# Substitutions in an antibody against a DNA mismatch repair protein

A phenylalanine on a strand, just past a short arginine-bearing helix, marked this site on a DNA mismatch repair protein from Microbacteriaceae. The binder was an antibody Fv, with each chain numbered sequentially.

Target: MSRAGLALVRVHDDLWRVTRTDGEVLGYVERFEVVGGLRYRAKRYIARQGRFVAMGDFWGFESAVDCF

Starting design: VH: EVQLVESGGGLVQPGGSLRLSCAASGFTLGNYFMHWVRQAPGKGLEWVASIYSSYDITYYADSVKGRFTISADTSKNTAYLQMNSLRAEDTAVYYCARPSDDEPNNVFAYWGQGTLVTVSS VL: DIQMTQSPSSLSASVGDRVTITCRASQSISNYLAWYQQKPGKAPKLLIYSASTLQSGVPSRFSGSRSGTDFTLTISSLQPEDFATYYCQQFYSAPFTFGQGTKVEIK

Initially, heavy F33, Y52, Y55 and I57 surrounded that phenylalanine, target F52, while the light chain met target Q49 and R51. Each mutant was made from the working design, the best so far, and compared with it. All structures and outcomes were computed, and none was confirmed by experiment.

## Heavy N106L and light Y92P

Carrying N106L/Y92P, the binder was predicted to bind far worse than the working design. Heavy N106 had hydrogen-bonded to target G50's backbone, and light Y92 to target Q49 and R51. Leucine lacks a polar side chain and proline restricts the backbone, but the mutant could not be placed reliably, leaving the cause open.

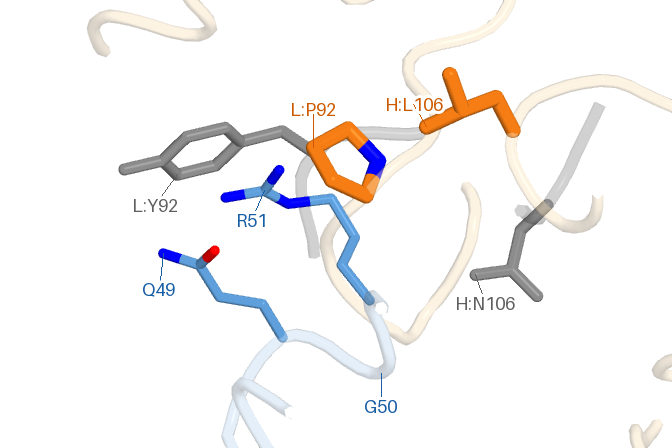
Light Y92P and heavy N106L overlaid on the earlier pose near target Q49, G50 and R51, with old side chains gray, new ones orange and target residues blue. Only one of the repeated predictions is pictured each time, with dashes for its possible hydrogen bonds; a bond that most other predictions lack is treated as absent in the text.

## Light Y92K/S93Y/A94D

Relative to the working design, Y92K/S93Y/A94D seemed to strongly disfavor the modelled complex. All three original residues had contacted target Q49. No dependable arrangement emerged, so the loss could not be assigned to one substitution.

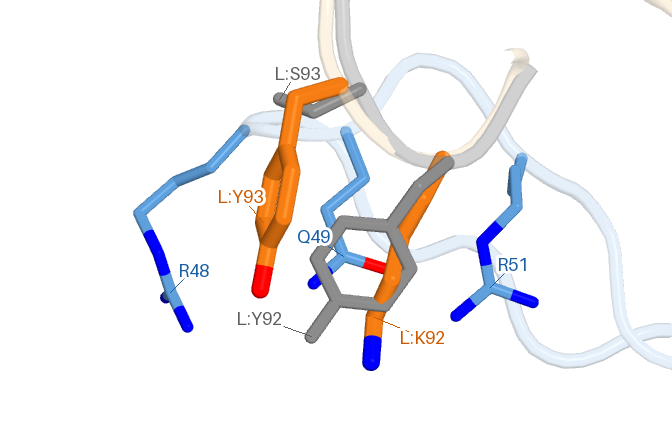
Light Y92K/S93Y overlaid on the earlier pose near target R48, Q49 and R51.

## Heavy F33P/E103L

The binder bearing F33P/E103L was predicted to engage the target far less tightly. Heavy F33 had rested against target F52, whereas heavy E103 had no regular partner. Proline may have distorted the loop, though the mutant's placement was too uncertain to tell.

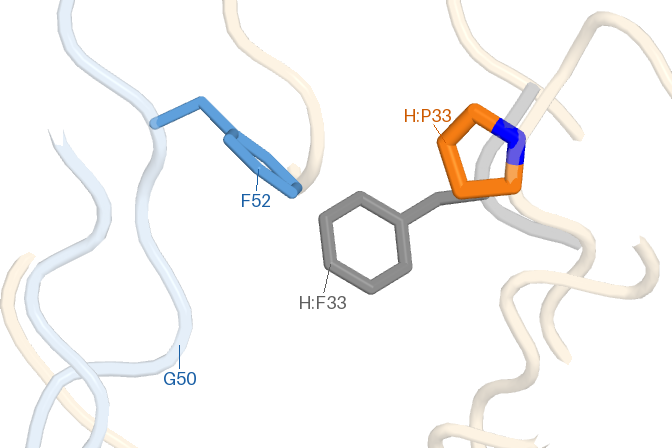
Heavy F33P overlaid on the earlier pose near target G50 and F52.

## Heavy S54Y and light S93D

With S54Y/S93D, the binder was expected to bind far better, and it became the working design. Heavy Y54 kept serine's backbone hydrogen bond to target H12, laid its ring against H12 and L15, and hydrogen-bonded to E30, which heavy Y55 released. Light D93 left target Q49 for a salt bridge with R48.

Nearby, heavy D56 and light A94 gained backbone hydrogen bonds to target R17 and R48, respectively, while heavy F33 and I57 left target F52. Both the added ring and the charge pairing plausibly helped, but this mutant could not separate them.

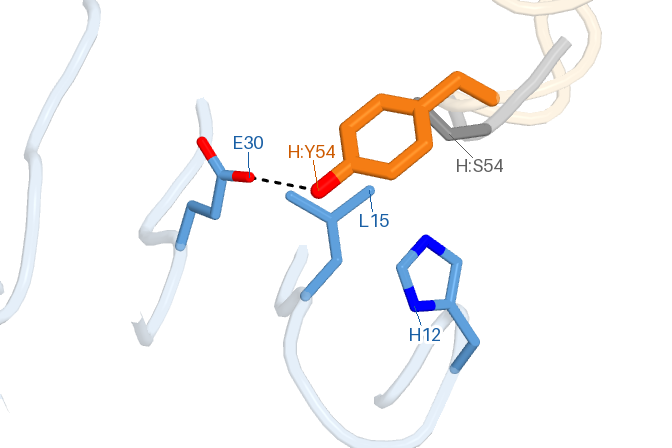
Heavy S54Y beside target H12, L15 and E30.

## Heavy E103L

The model indicated that E103L weakened the interface. The glutamate had only grazed target F52, and leucine found no lasting contact. So small a change in contacts did not explain the loss.

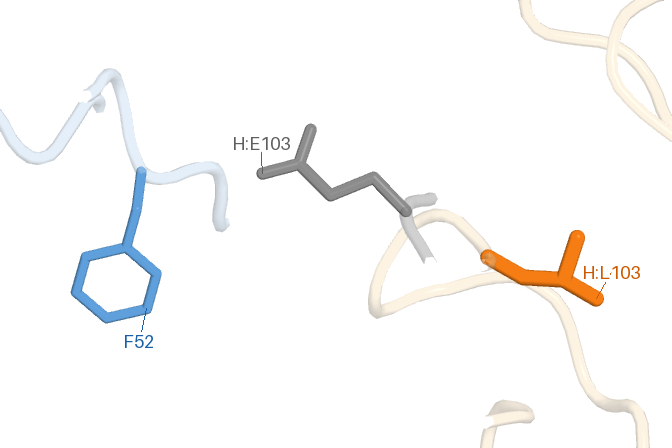
Heavy E103L beside target F52.

## Light A94L

Carrying A94L, the binder improved in predicted binding and became the working design. The backbone hydrogen bond with target R48 persisted, while heavy N106 lost one to the backbone of target Q49. Leucine may have covered the helix better, although no new contact showed this.

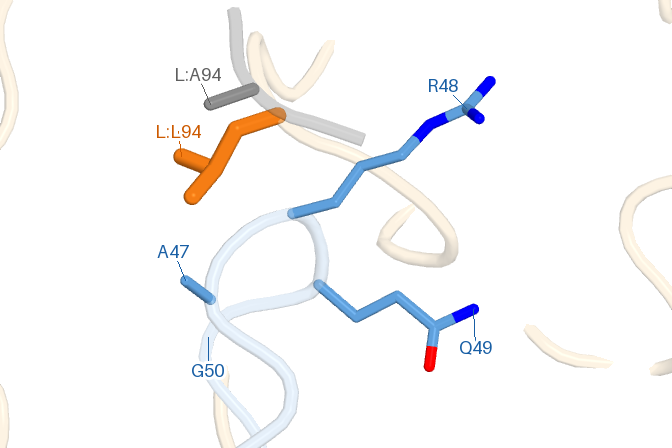
Light A94L beside target A47, R48, Q49 and G50.

## Light L94D

Relative to the working design, L94D seemed to disfavor the computed complex. The backbone bond with target R48 again survived, and heavy N106 regained target Q49. A nearby arginine was thus not enough to make an acid useful, perhaps because partly burying a carboxylate costs favorable interactions with water.

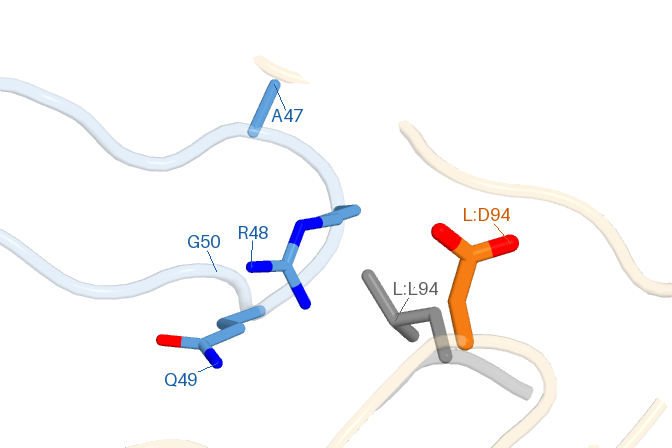
Light L94D beside target A47, R48, Q49 and G50.

## Heavy Y55H/Y59W

The binder bearing Y55H/Y59W was predicted to hold the target far less tightly. Heavy Y55 had nestled among target L15, Y28 and F52, and heavy Y59 had hydrogen-bonded to target Y45 and A47. Both replacements were aromatic, yet no credible binding geometry resulted, suggesting that ring size or polarity mattered.

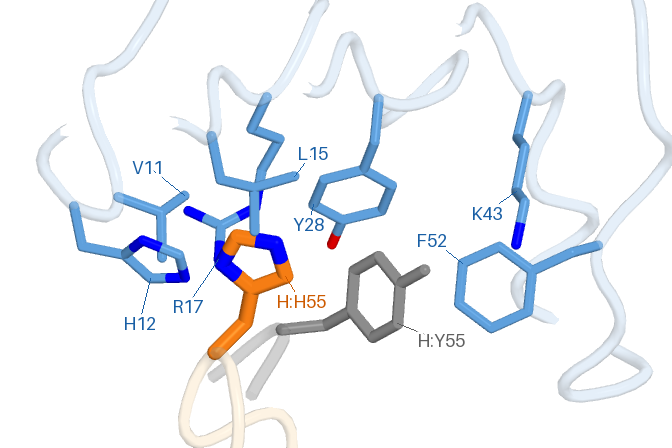
Heavy Y55H overlaid on the earlier pose near target L15, R17, Y28 and F52.

## Heavy Y55V/I57V and light Y32W

With Y55V/I57V/Y32W, the binder was expected to bind far worse. Heavy Y55 and I57 had together covered target Y28, and light Y32 had leaned against target R51. The smaller valines may have left gaps, or tryptophan may have crowded the arginine; the model could not settle on a complex.

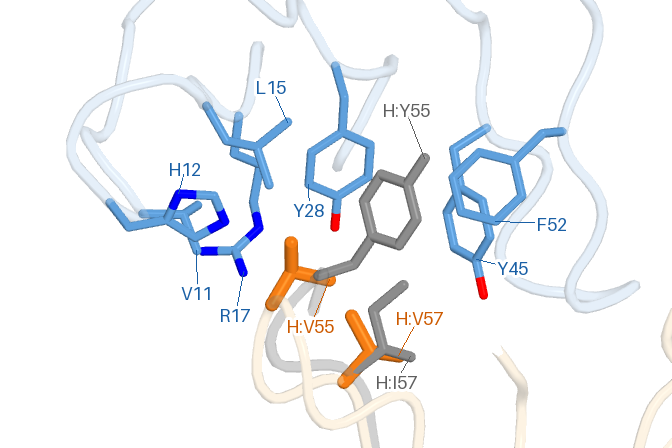
Heavy Y55V/I57V overlaid on the earlier pose near target L15, Y28, Y45 and F52.

## Heavy Y54H/Y55I/Y59F

The model indicated that Y54H/Y55I/Y59F greatly weakened the interface, and it offered no trustworthy arrangement. The substitutions removed tyrosines that had reached target H12, E30, Y28 and Y45. Every mutant replacing heavy Y55 had now fared badly, though always alongside other substitutions.

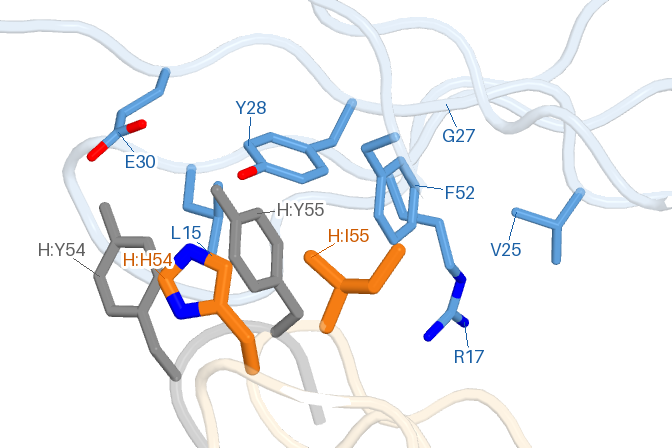
Heavy Y54H/Y55I near target L15, Y28, E30 and F52.

## Heavy D56A and light Y92S/D93L

Carrying D56A/Y92S/D93L, the binder was about unchanged in predicted binding, and the working design stayed. Heavy A56 and light S92 kept their hydrogen bonds to target R17 and R51, which used the binder's backbone and so needed no particular side chain. Light L93 gave up the salt bridge but lay against target R48 and Q49, while heavy Y55 bonded to target K43. These gains may have offset the lost charge pair.

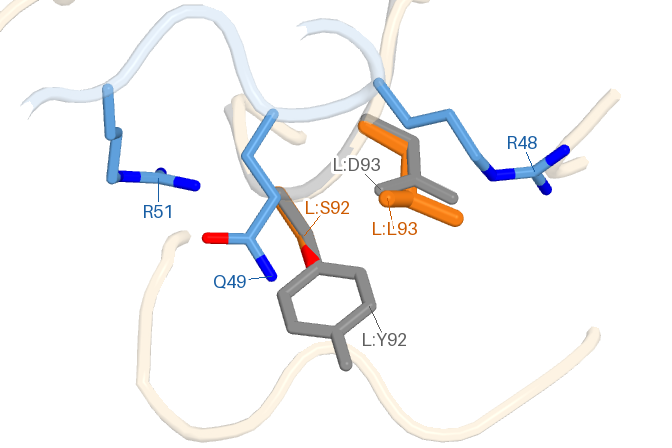
Light Y92S/D93L beside target R48, Q49 and R51.

## Heavy Y54V

Relative to the working design, Y54V seemed to strongly disfavor the predicted complex. Valine kept the backbone bond to target H12 but lost the ring's contacts with H12, L15 and E30, including the hydrogen bond to E30. Heavy Y55 gained target K43 without rescuing it. This lone substitution isolated the tyrosine's value: valine, like the original serine, was probably too short to span the patch.

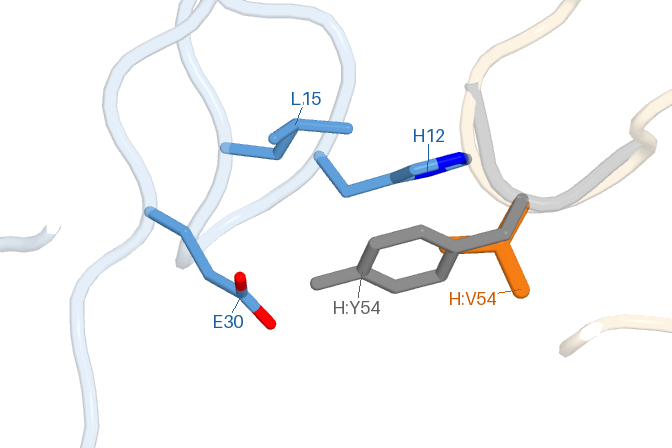
Heavy Y54V beside target H12, L15 and E30.

## Heavy Y52H/I57L and light Y92F

The binder bearing Y52H/I57L/Y92F was computed to engage the target far less tightly. Heavy H52 lost the tyrosine's contact with target F52, whereas heavy L57 still met target Y28 and Y45. Light F92 lost the backbone bond to target R51, and light Y32 also left that arginine. Losing contact with F52 and R51 probably outweighed a new salt bridge between heavy D56 and target R17.

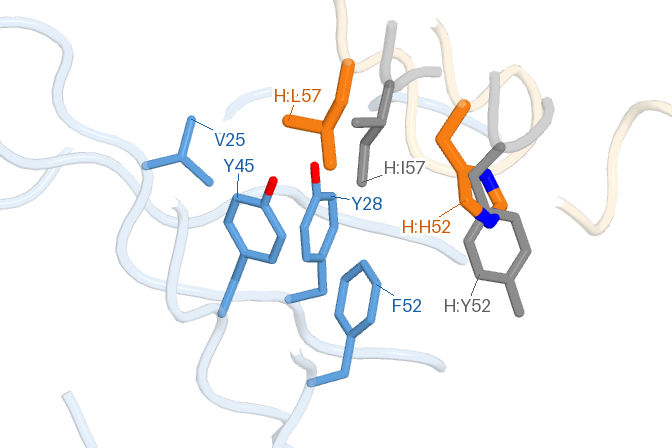
Heavy Y52H/I57L beside target Y28, Y45 and F52.

## Heavy Y52I/Y54F/Y59F

With Y52I/Y54F/Y59F, the binder was expected to bind worse. Heavy I52 still touched target F52, and heavy F54 covered the same patch as tyrosine but ceded the E30 hydrogen bond to heavy Y55. Heavy F59 traded its bonds to target Y45 and A47 for contact with G50. The retained ring at heavy 54 may explain why the loss was milder than with valine.

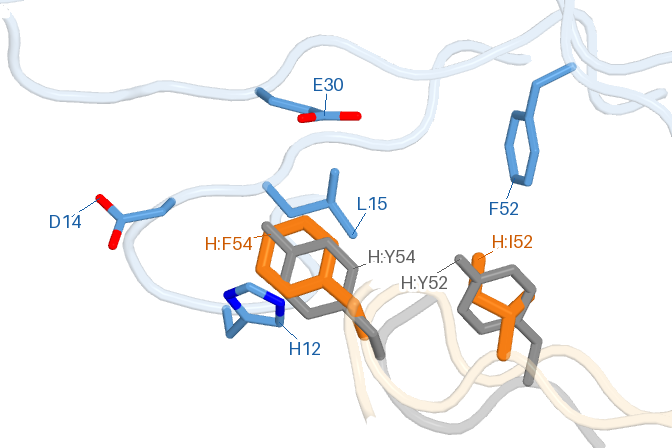
Heavy Y52I/Y54F beside target H12, L15, E30 and F52.

## Heavy Y52T/N106L and light L94F

The model indicated that Y52T/N106L/L94F greatly weakened the interface. The original residues had contacted target F52, G50 and R48, respectively, and the mutant could not be positioned with any certainty. Both mutants containing heavy N106L had fared badly, hinting that the asparagine's hydrogen bond mattered.

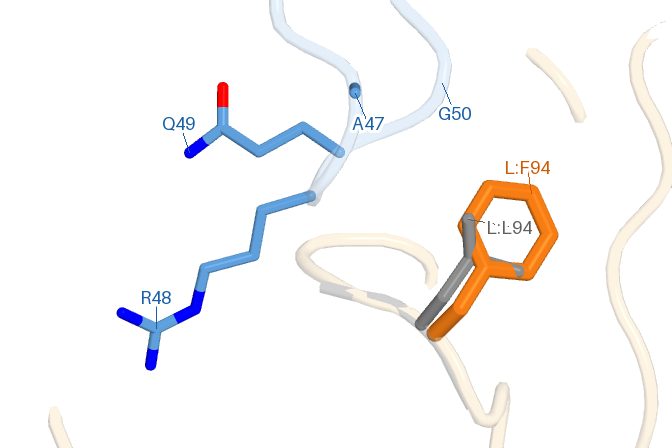
Light L94F overlaid on the earlier pose near target A47, R48, Q49 and G50.

## Heavy F33S/Y59V/N105D

Carrying F33S/Y59V/N105D, the binder improved in predicted binding and became the working design. Heavy S33 and D105 had no persistent contacts, and heavy V59 merely brushed target Y45, losing the tyrosine's hydrogen bonds. Elsewhere, heavy Y52 reached target G50, and heavy Y55 bonded to target Y28 and K43 while leaving L15. Smaller side chains may have let their neighbors settle, but no single substitution could be credited.

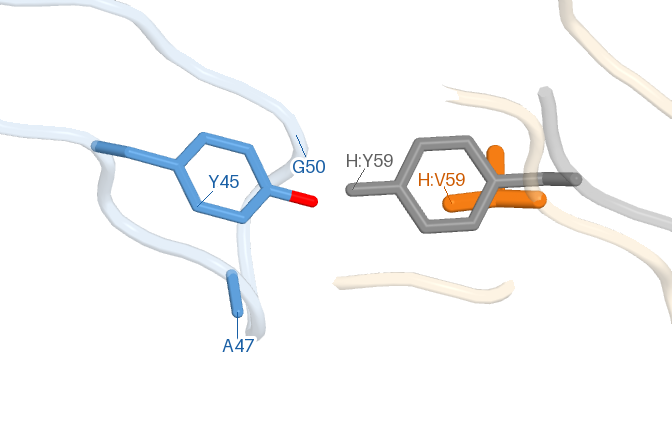
Heavy Y59V beside target Y45, A47 and G50.

## The final design

This last mutant was the best overall, combining heavy F33S/S54Y/Y59V/N105D with light S93D/A94L. It was predicted to bind far better than the start, with a confidently modelled interface.

Final design: VH: EVQLVESGGGLVQPGGSLRLSCAASGFTLGNYSMHWVRQAPGKGLEWVASIYSYYDITVYADSVKGRFTISADTSKNTAYLQMNSLRAEDTAVYYCARPSDDEPDNVFAYWGQGTLVTVSS VL: DIQMTQSPSSLSASVGDRVTITCRASQSISNYLAWYQQKPGKAPKLLIYSASTLQSGVPSRFSGSRSGTDFTLTISSLQPEDFATYYCQQFYDLPFTFGQGTKVEIK

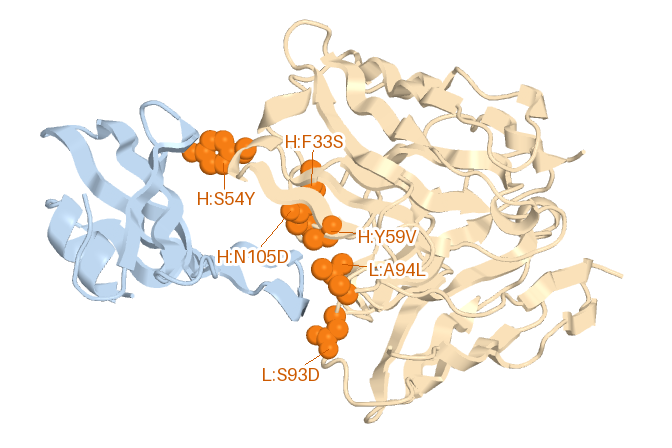
The whole final complex, with the target pale blue, the binder pale orange and side chains that differ from the start as orange spheres.

## What the target wants

Most clearly, the predictions favored tyrosine at heavy 54, spanning target H12, L15 and E30. With less direct evidence, they favored tyrosines at heavy 52 and 55 and isoleucine at heavy 57 around target Y28, Y45 and F52. They also supported keeping heavy N106 for target G50's backbone and light Y32 against target R51.

At the helix, they favored leucine at light 94, which finally lay against target R48 and Q49. Light D93 and heavy D56 ended in salt bridges with target R48 and R17, yet both acids appeared replaceable. Heavy 33 and 59 did not need rings.

The predictions argued against a short side chain at heavy 54, aspartate at light 94 and leucine at heavy 103. Prolines in the contacting loops and replacements of heavy Y55 also looked risky, although they were tested only in combination.